# Fitting a minibinder to a strand edge of glycerate kinase

An exposed β-strand edge is an awkward thing to bind. Its backbone offers hydrogen bonds, but water satisfies them well, and almost any partner strand can supply the same groups. Specificity has to come from side chains that suit the surrounding mixture of greasy and polar surface. Here that problem was posed to a 64-residue minibinder by glycerate kinase from Cytophagales.

Target sequence: MRILIAPDSFKDSLSAQKVAESLAKGIKNAFSKAEITLLPLADGGEGTLEAINGDLEYVKCMASDPLFRKIESKYLWDEKTKTAFVEMAQISGLELVTDNKRNPLKTSTLGTGELIAHALKRQAKKVILFVGGSATNDGGIGMAAALGYIFLDINGNTLNPNGESLNEIHTIAYQSVFDLSKTEFIVATDVTNPFFGENGAAYIYAKQKGANPEQIDFLDKGLQNLNSVLKLTKNIDLQTVAGSGAAGGLAGGAYAFLGAKVVSAAEEIFKICDLETKIDQSDIIISGEGRIDSQTWNGKLISKLLENSNQRKVILIGGTVETDLTDKPNIIKTFQIKTPEMSLDFAKANAAELLFNKGSEIGRFLTDIII

Starting binder sequence: MKMYVVFTDDEGREHTFEVFVFLPSDITENVLRELRDRVRRTLAAAGKYSKNLIVRVLTPEEYR

Folding the sequences together gives this model.
């Protein structure tokens, strides 16, 4: 029996890789003849490079974190195609900023731009940017600044490239350090939010990045100002670009400043990982996430996996399962690792062992069925 | 609008950078000053700043 184990991460508990490994060990413990393939899923946030890394090279470089501190970071490099895979969470991610320092007025995407600049110096023909898990709401001006863009106020002074500066942008200049036209840029996101407004970057996402209501309004007006300047000077209206609000407007910035295409993160990752072939080579798919509820089907990673499952039988496992999913066409069983007696904190802290044990239960279930 | 930023380093080598300025209106002296001052700050941060450094910002016509 060929088993594809393709879980999402259990948020605040285990990476997708660790979830897959724990399940695999448990299944092997009860079903030693199982042929297991691991494909930890990613949505363009933290863990995406690990999920897509086959035989690709990690390239390390120093870059600025969201608060302008120099740290070592990395991106993936495919020498055959001269393609760089940049996960912004590695350098501009929310997890790099302690809770008490989270402030999207101050945080910047400068480091993301520095990773891209490093790839361009390596003669990248293509850059694929994954934008999940960001700490920022700067409209991508930090990234642009690292690539030679200059943002000036009405008095001609250079602005610090972060969210609080957005309202002051009057003039944009570009110092031609790179020939951006020689590189294909792709931004991978499943967020469709517009750049600004009540459904835009600031109003929807800035609170979880540390903004209070007054700061949210300020950031939104800043994104509106940037868009107005882009309309006047480059004939670009980011409000017409679906997903331009992703990552605090970084997707919009990549579109405007790099000429990037905005594409689905899940579909791009599935293509990179060759999901279609791995599904065709499997008898059963096992997937899951930390919380499976009625929202699981609203463009979430599992729903996109199921759309691509080609009618394969699917087992779902959750930390918690708050709805009955057996009415879905190809889901044959669901499992939950948290018991009613167990606290959520205990389940998160012990998820690897709980997944191993549930993996053994799945293994026994699979030996009882003939596929 | 395309502009050229030109300076000579302390080893006598001339450097030229192309800069594209996207303006809602005509370029101002304040913008030109900032373009010059950015070069000065960059060299100072690298330990290469000279008090006598001359930085020019030129139109395409002036550069020819």
């Amino acid at each position: 029996m060929r088993i594809l184990i393709a879980p999402d991460s259990f948020k605040d508990s285990l990476s997708a890789q660790k979830v897959a490994e724990s399940l695999a060990k448990g299944i092997k413990n009860a079903f030693s003849k199982a042929e297991i393939t691991l494909l930890p899923l990613a949505d363009g946030g933290e863990g995406t490079l690990e999920a897509i890394n086959g035989d690709l090279e990690y390239v390390k470089c120093m870059a600025s974190d969201p608060l302008f501190r120099k740290i070592e970071s990395k991106y993936l490099w495919d020498e055959k195609t001269k393609t760089a895979f940049v996960e912004m969470a590695q350098i501009s991610g929310l997890e790099l900023v302690t809770d008490n320092k989270r402030n999207p007025l101050k945080t910047s995407t400068l480091g993301t731009g520095e990773l891209i600049a490093h790839a361009l110096k390596r003669q990248a023909k293509k850059v694929i940017l994954f934008v999940g898990g960001s700490a920022t709401n700067d409209g991508g001006i930090g990234m642009a600044a690292a690539l030679g863009y200059i943002f000036l106020d009405i008095n001609g002074n250079t602005l610090n490239p972060n969210g609080e500066s957005l309202n002051e942008i009057h003039t944009i200049a570009y110092q031609s350090v790179f020939d951006l036209s020689k590189t294909e840029f792709i931004v991978a996101t499943d967020v469709t939010n517009p750049f600004f407004g009540e459904n835009g970057a600031a109003y929807i996402y800035a609170k979880q990045k540390g903004a209070n209501p007054e700061q949210i309004d300020f950031l939104d007006k800043g994104l509106q100002n940037l868009n107005s300047v882009l309309k006047l000077t480059k004939n670009i209206d980011l409000q017409t670009v679906a997903g331009s609000g992703a990552a605090g407007g970084l997707a919009g910035g990549a579109y405007a400043f790099l000429g990037a295409k905005v594409v689905s993160a899940a579909e791009e990752i599935f293509k990179i990982c060759d999901l279609e072939t791995k599904i065709d080579q499997s008898d059963i798919i096992i997937s899951g996430e930390g919380r499976i509820d009625s929202q699981t089907w609203n463009g979430k990673l599992i729903s996109k996996l199921l759309e691509n499952s080609n009618q394969r039988k699917v087992i779902l496992i959750g930390g918690t399962v708050e709805t009955d999913l057996t009415d879905k066409p190809n889901i044959i069983k669901t499992f939950q690792i948290k018991t009613p007696e167990m606290s959520l904190d205990f389940a998160k802290a012990n998820a690897a062992e709980l997944l191993f044990n549930k993996g053994s239960e799945i293994g026994r279930f699979l030996t009882d069925i003939i596929i | 609008m395309k502009m050229y930023v030109v300076f000579t380093d302390d080893e006598g080598r001339e450097h030229t950078f192309e800069v594209f300025v996207f303006l809602p209106s005509d370029i101002t002296e304040n913008v030109l000053r900032e373009l010059r001052d950015r070069v000065r700050r960059t060299l100072a941060a690298a330990g290469k700043y000279s008090k006598n450094l001359i930085v020019r910002v030129l139109t395409p016509e002036e550069y020819r």

All structures and outcomes described here were predicted by a model, and none was measured.

In the starting complex, the binder's second strand and the following loop ran along the target's edge, with binder E18, F20 and F22 pairing through their backbones with target S176, Y174 and I172, respectively. The binder's first helix lay against target I150, L152 and the loop from N155 to T158. Each variant was built from the incumbent, the best design up to that point, and compared with it.

## 1. N30S and E34Y

The calculation strongly disfavored N30S with E34Y. In the incumbent's helix, N30 rested against target N155 and hydrogen-bonded to its backbone, while E34 hydrogen-bonded to target T158. The variant could not be placed reliably. Serine shortens one side chain and tyrosine replaces the other's carboxylate with a bulky ring, so either might have upset the fit to this polar loop.

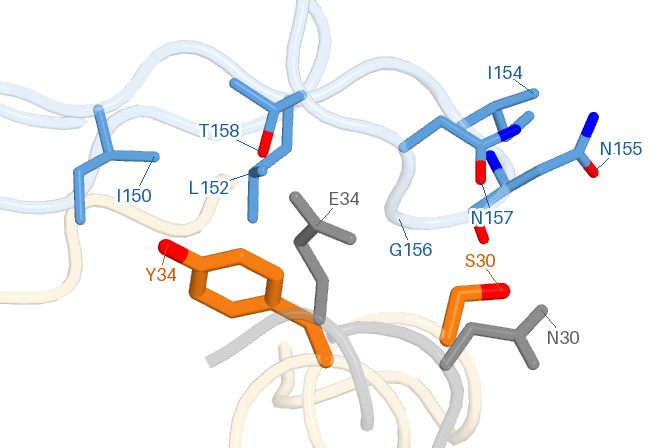
N30S and E34Y near target L152, N155, N157 and T158, with old side chains gray, new ones orange and target residues blue. The close-ups each come from a single predicted structure, whose polar contacts are dashed; the text follows the consensus of the predictions, so the two can differ.

## 2. E34Q

E34Q alone was also heavily disfavored. Glutamine keeps glutamate's length and can still hydrogen-bond, yet no dependable binding mode emerged. The bond to target T158 may have needed the stronger acceptor that a charged carboxylate provides.

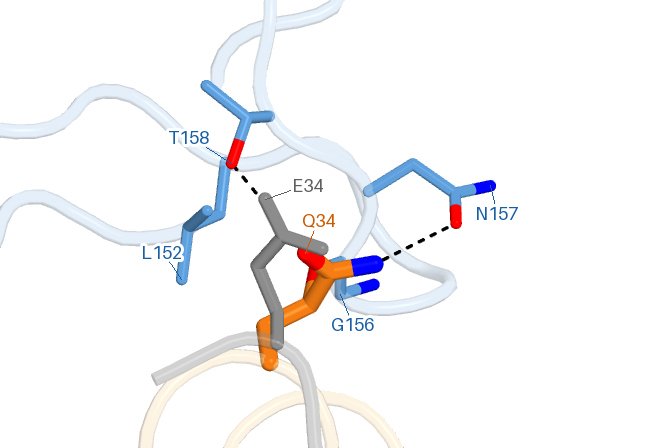
E34Q beside target L152, G156, N157 and T158.

## 3. F20E and F22L

Combining F20E with F22L gave a variant disfavored by a wide margin. Binder F20 had leaned on target Y174, and F22 on target I172, T233 and K234. Afterward the binder's position was uncertain. Both rings were removed and one gave way to a charge, which plausibly cost nonpolar cover around the backbone pairing, though the two effects could not be separated.

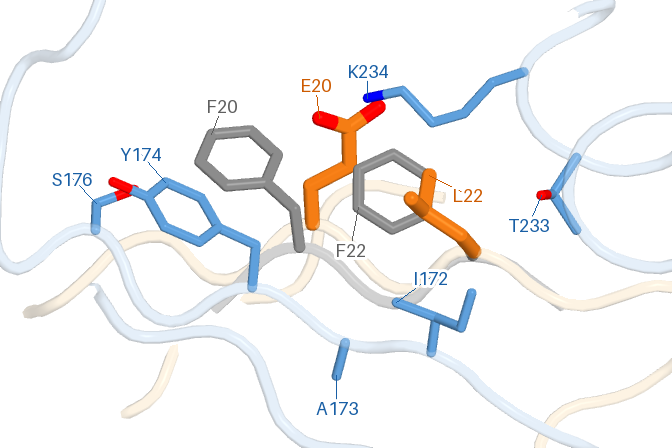
F20E and F22L with target I172, Y174, T233 and K234.

## 4. F22W and E34D

F22W together with E34D was sharply disfavored. No trustworthy complex remained in which to read new contacts. Tryptophan needs more room than F22 occupied beside target I172 and T233, while aspartate keeps the charge of E34 but has less reach toward target T158. Either could have been responsible.

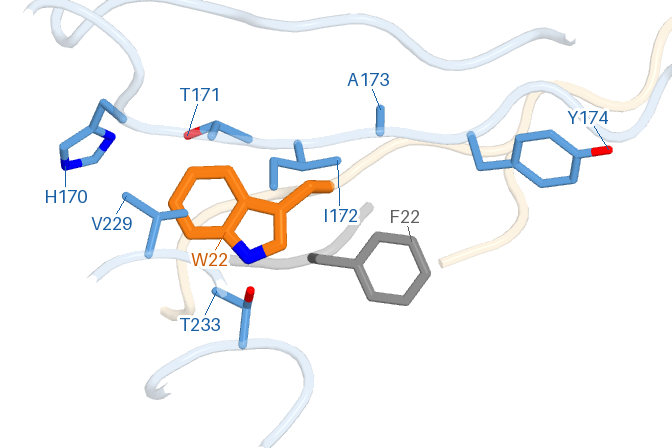
F22W, laid onto the earlier design's pose, near target H170, I172, Y174 and T233.

## 5. F20N and F22Y

The calculation came down firmly against F20N with F22Y. Asparagine offered a small polar amide where a ring had met target Y174, and tyrosine added a hydroxyl to the ring beside target I172. The docking became unreliable. Losing the ring at binder position 20 was the larger chemical change, but this pair could not establish it as the cause.

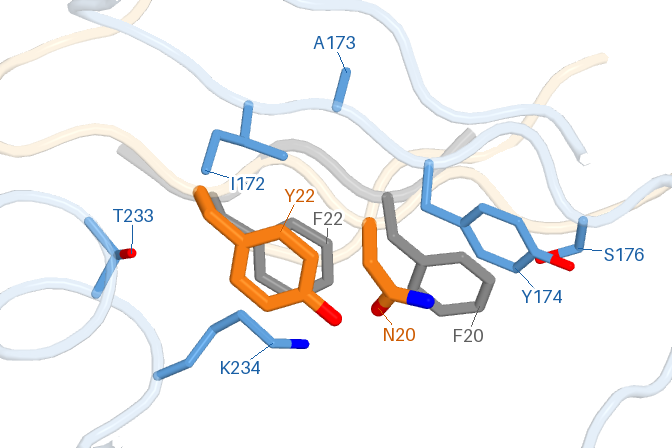
F20N and F22Y among target I172, Y174, T233 and K234.

## 6. E18N

E18N, on the binder's pairing strand, was strongly disfavored. E18 had bonded to target S176 through its backbone, which asparagine could do equally well, yet the model found no convincing placement. The contacts did not explain this result.

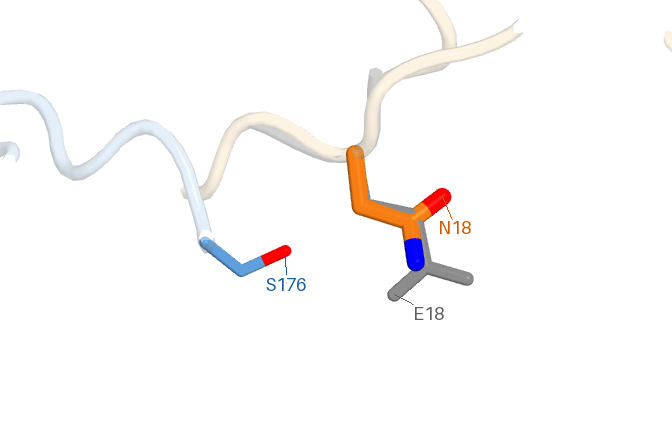
E18N next to target S176.

## 7. P24K and L35V

P24K with L35V fell far behind the incumbent in the calculation. P24, in the binder's loop, had sat against target H170, and helical L35 had only grazed target I150. The variant had no well-defined position on the target. A long, charged lysine may have suited the loop poorly, or β-branched valine may have weakened the helix.

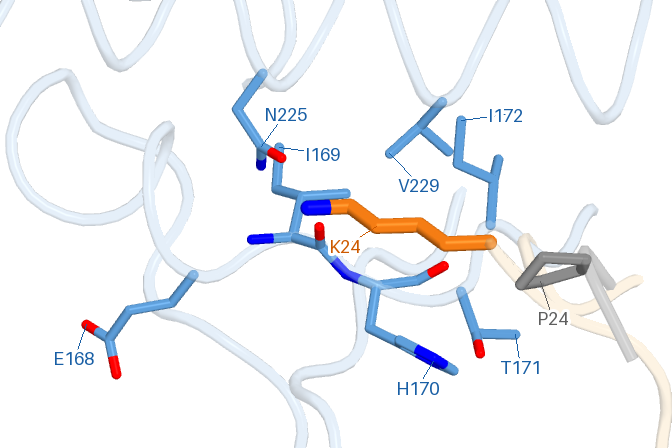
P24K, laid onto the earlier design's pose, near target H170, T171, I172 and V229.

## 8. E34N

E34N was disfavored, and by a large margin. Asparagine gave up both the charge and some of the length of the side chain that had reached target T158, and the binding mode again became uncertain. This fitted the idea that the contact called for a full-length carboxylate.

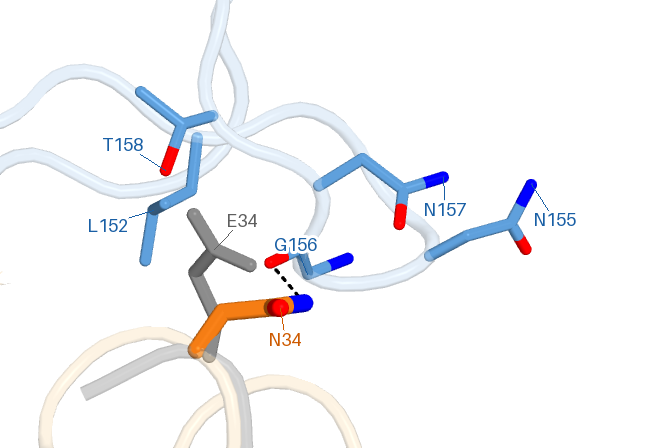
E34N facing target N155, G156, N157 and T158.

## 9. E11R and E34Q

The calculation heavily disfavored E11R combined with E34Q. Binder E11 lay in a loop with no consistent target contact, and reversing its charge did not restore a credible complex. E34Q had already had this effect alone, so little could be learned about E11R. The starting design remained the incumbent.

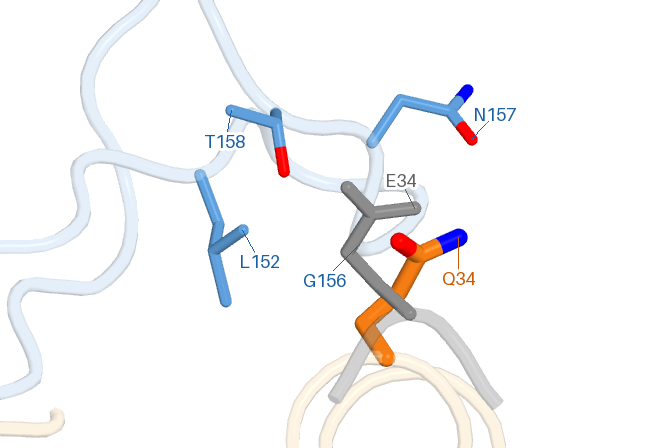
E34Q with target L152, G156, N157 and T158.

## 10. P24A

P24A was strongly favored by the calculation. Where proline had rested on target H170, alanine only brushed target L232 and T233, and the more telling changes lay elsewhere. Binder F22 left target T233 and gained contact with A173 and Y174, binder L23 left target T171, and binder R38 formed a hydrogen bond to target T158.

Proline restricts the backbone and lacks an amide hydrogen. Replacing it with a small residue probably let the loop and its neighbors settle differently, since alanine itself touched so little. P24A was carried forward in the new incumbent.

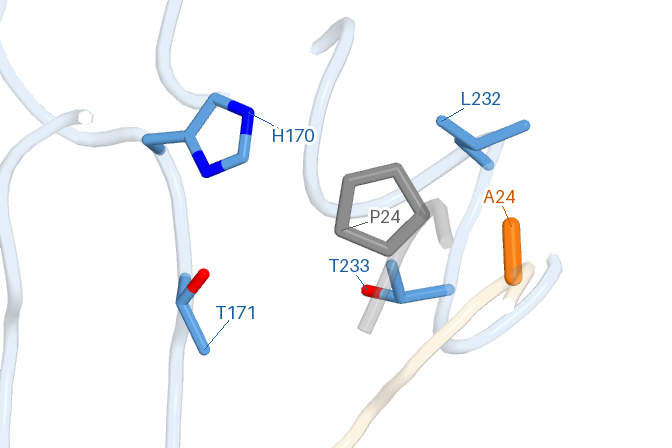
P24A near target H170, T171, L232 and T233.

## 11. T16V and V21A

The calculation favored T16V with V21A by a wide margin. Both lay on the binder's pairing strand. T16 had made no lasting contact, whereas V16 formed a backbone hydrogen bond with target S176. V21 had skimmed target T171, I172 and A173, and A21 lightly touched T171 and T233.

The strand had slid by two residues. Binder E18 now paired with target Y174 and lay against it, and F20 paired with target I172. Binder F22 moved onto target H170, V229, L232 and T233, while F17 gained target I150 and V19 lost target Q175.

Valine is well suited to a strand, and the smaller alanine may have eased the passage past target T171. Neither was tested alone, so the credit belonged to the pair. Both joined P24A in the incumbent.

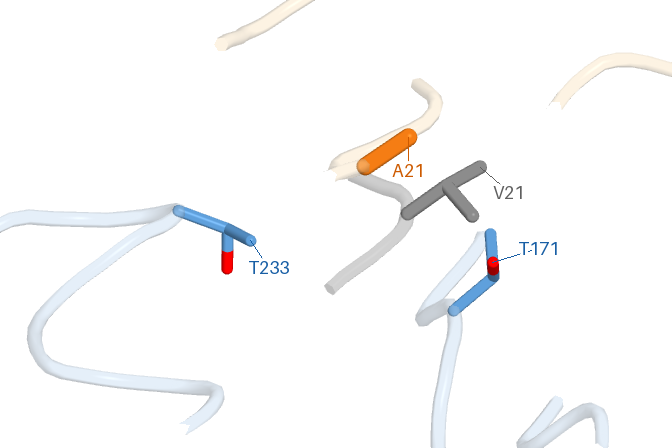
V21A near target T171 and T233, with the old binder laid onto the new pose.

## 12. E18W and F20I

E18W with F20I was strongly disfavored. In the shifted register, binder E18 had lain along target Y174, and F20 against target I172 and K234. The variant could not be docked with any certainty. A bulky indole might have crowded Y174, or branched isoleucine might have been a poor substitute for the flat ring.

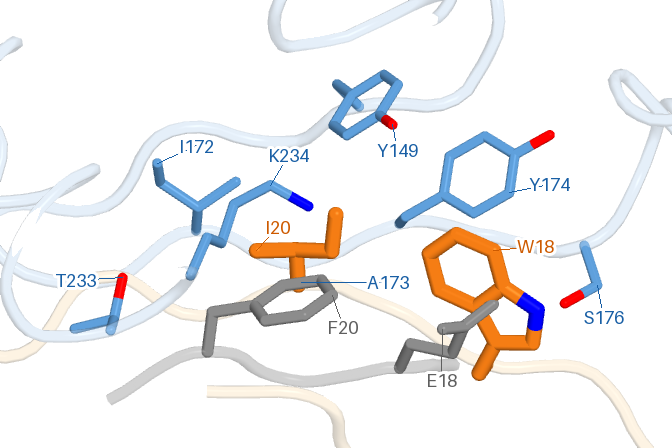
E18W and F20I, laid onto the earlier design's pose, near target I172, Y174 and K234.

## 13. F22Y

F22Y was neither favored nor disfavored. Tyrosine kept the ring's contacts with target H170, V229 and L232 but lost the one with T233. In this register the patch apparently accommodated a hydroxyl without rewarding it. The incumbent kept F22.

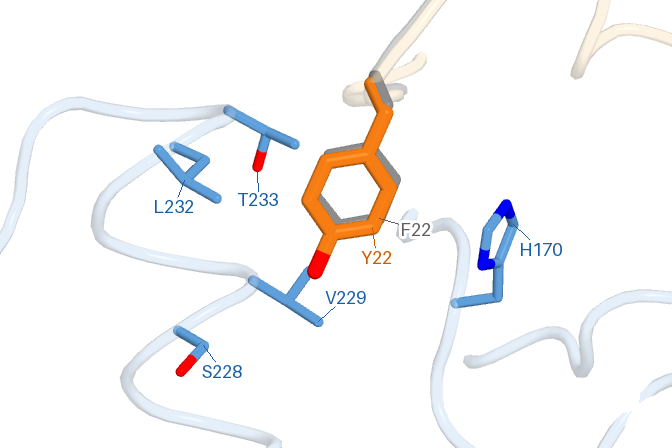
F22Y against target H170, V229, L232 and T233.

## 14. E18D

The calculation was essentially indifferent to E18D. Aspartate preserved the backbone bond to target Y174 but no longer lay against that residue, while binder D26 gained contact with target H170. The extra length of glutamate therefore seemed dispensable here, or its loss was offset. E18 was retained.

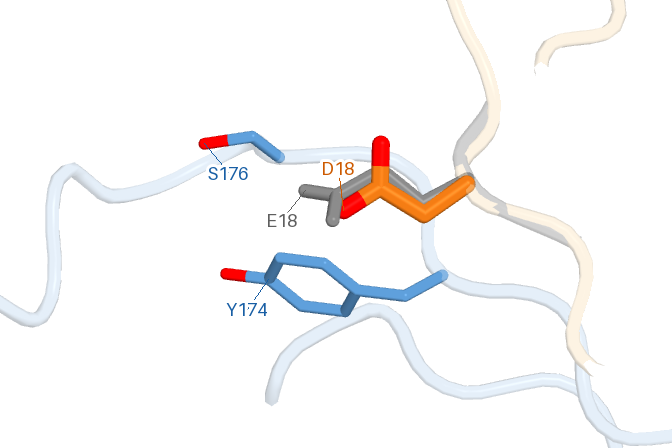
E18D beside target Y174 and S176.

## What this target wants

The best design carried T16V, V21A and P24A. The calculation strongly favored it over the start and predicted its interface with confidence.

Final binder sequence: MKMYVVFTDDEGREHVFEVFAFLASDITENVLRELRDRVRRTLAAAGKYSKNLIVRVLTPEEYR

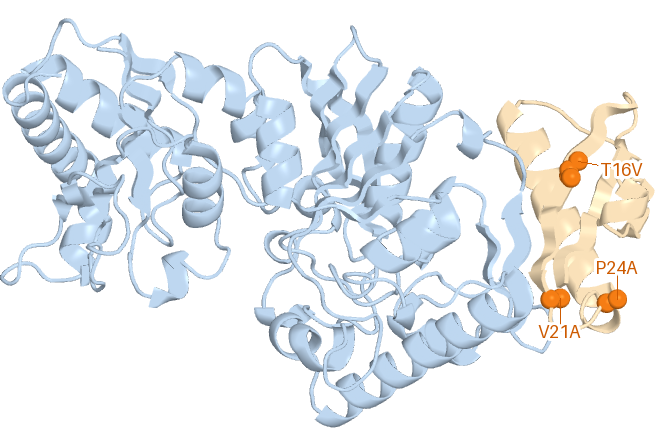
The whole final complex, with the target pale blue, the binder pale orange and the side chains that differ from the start as orange spheres.

The predictions favor a binder strand whose positions 16, 18 and 20 pair with target S176, Y174 and I172. Valine at 16 and alanine at 21 were favored together, as was alanine over proline at loop position 24. Position 18 accepted either acidic residue in the final register, while asparagine was disfavored in the earlier one.

Around that pairing, the modelled interface relies on aromatic rings: binder F17 against target I150 and Q175, F20 against I172 and K234, and phenylalanine or tyrosine at 22 against H170, V229 and L232. Every variant that replaced F20 was disfavored, although each carried a second mutation.

On the binder's helix, the predictions most clearly favor glutamate at 34, bonded to target T158. Binder N30 adds hydrogen bonds to target N155 and N157, V31 covers target L152, and R38 lies against target I150. Binder T42 and loop residue D26 bond to target Q175 and H170, respectively. These supporting positions were not tested individually. The changes the predictions warn against most are neutral amides at 34 and, more tentatively, shortening that side chain or losing the ring at 20.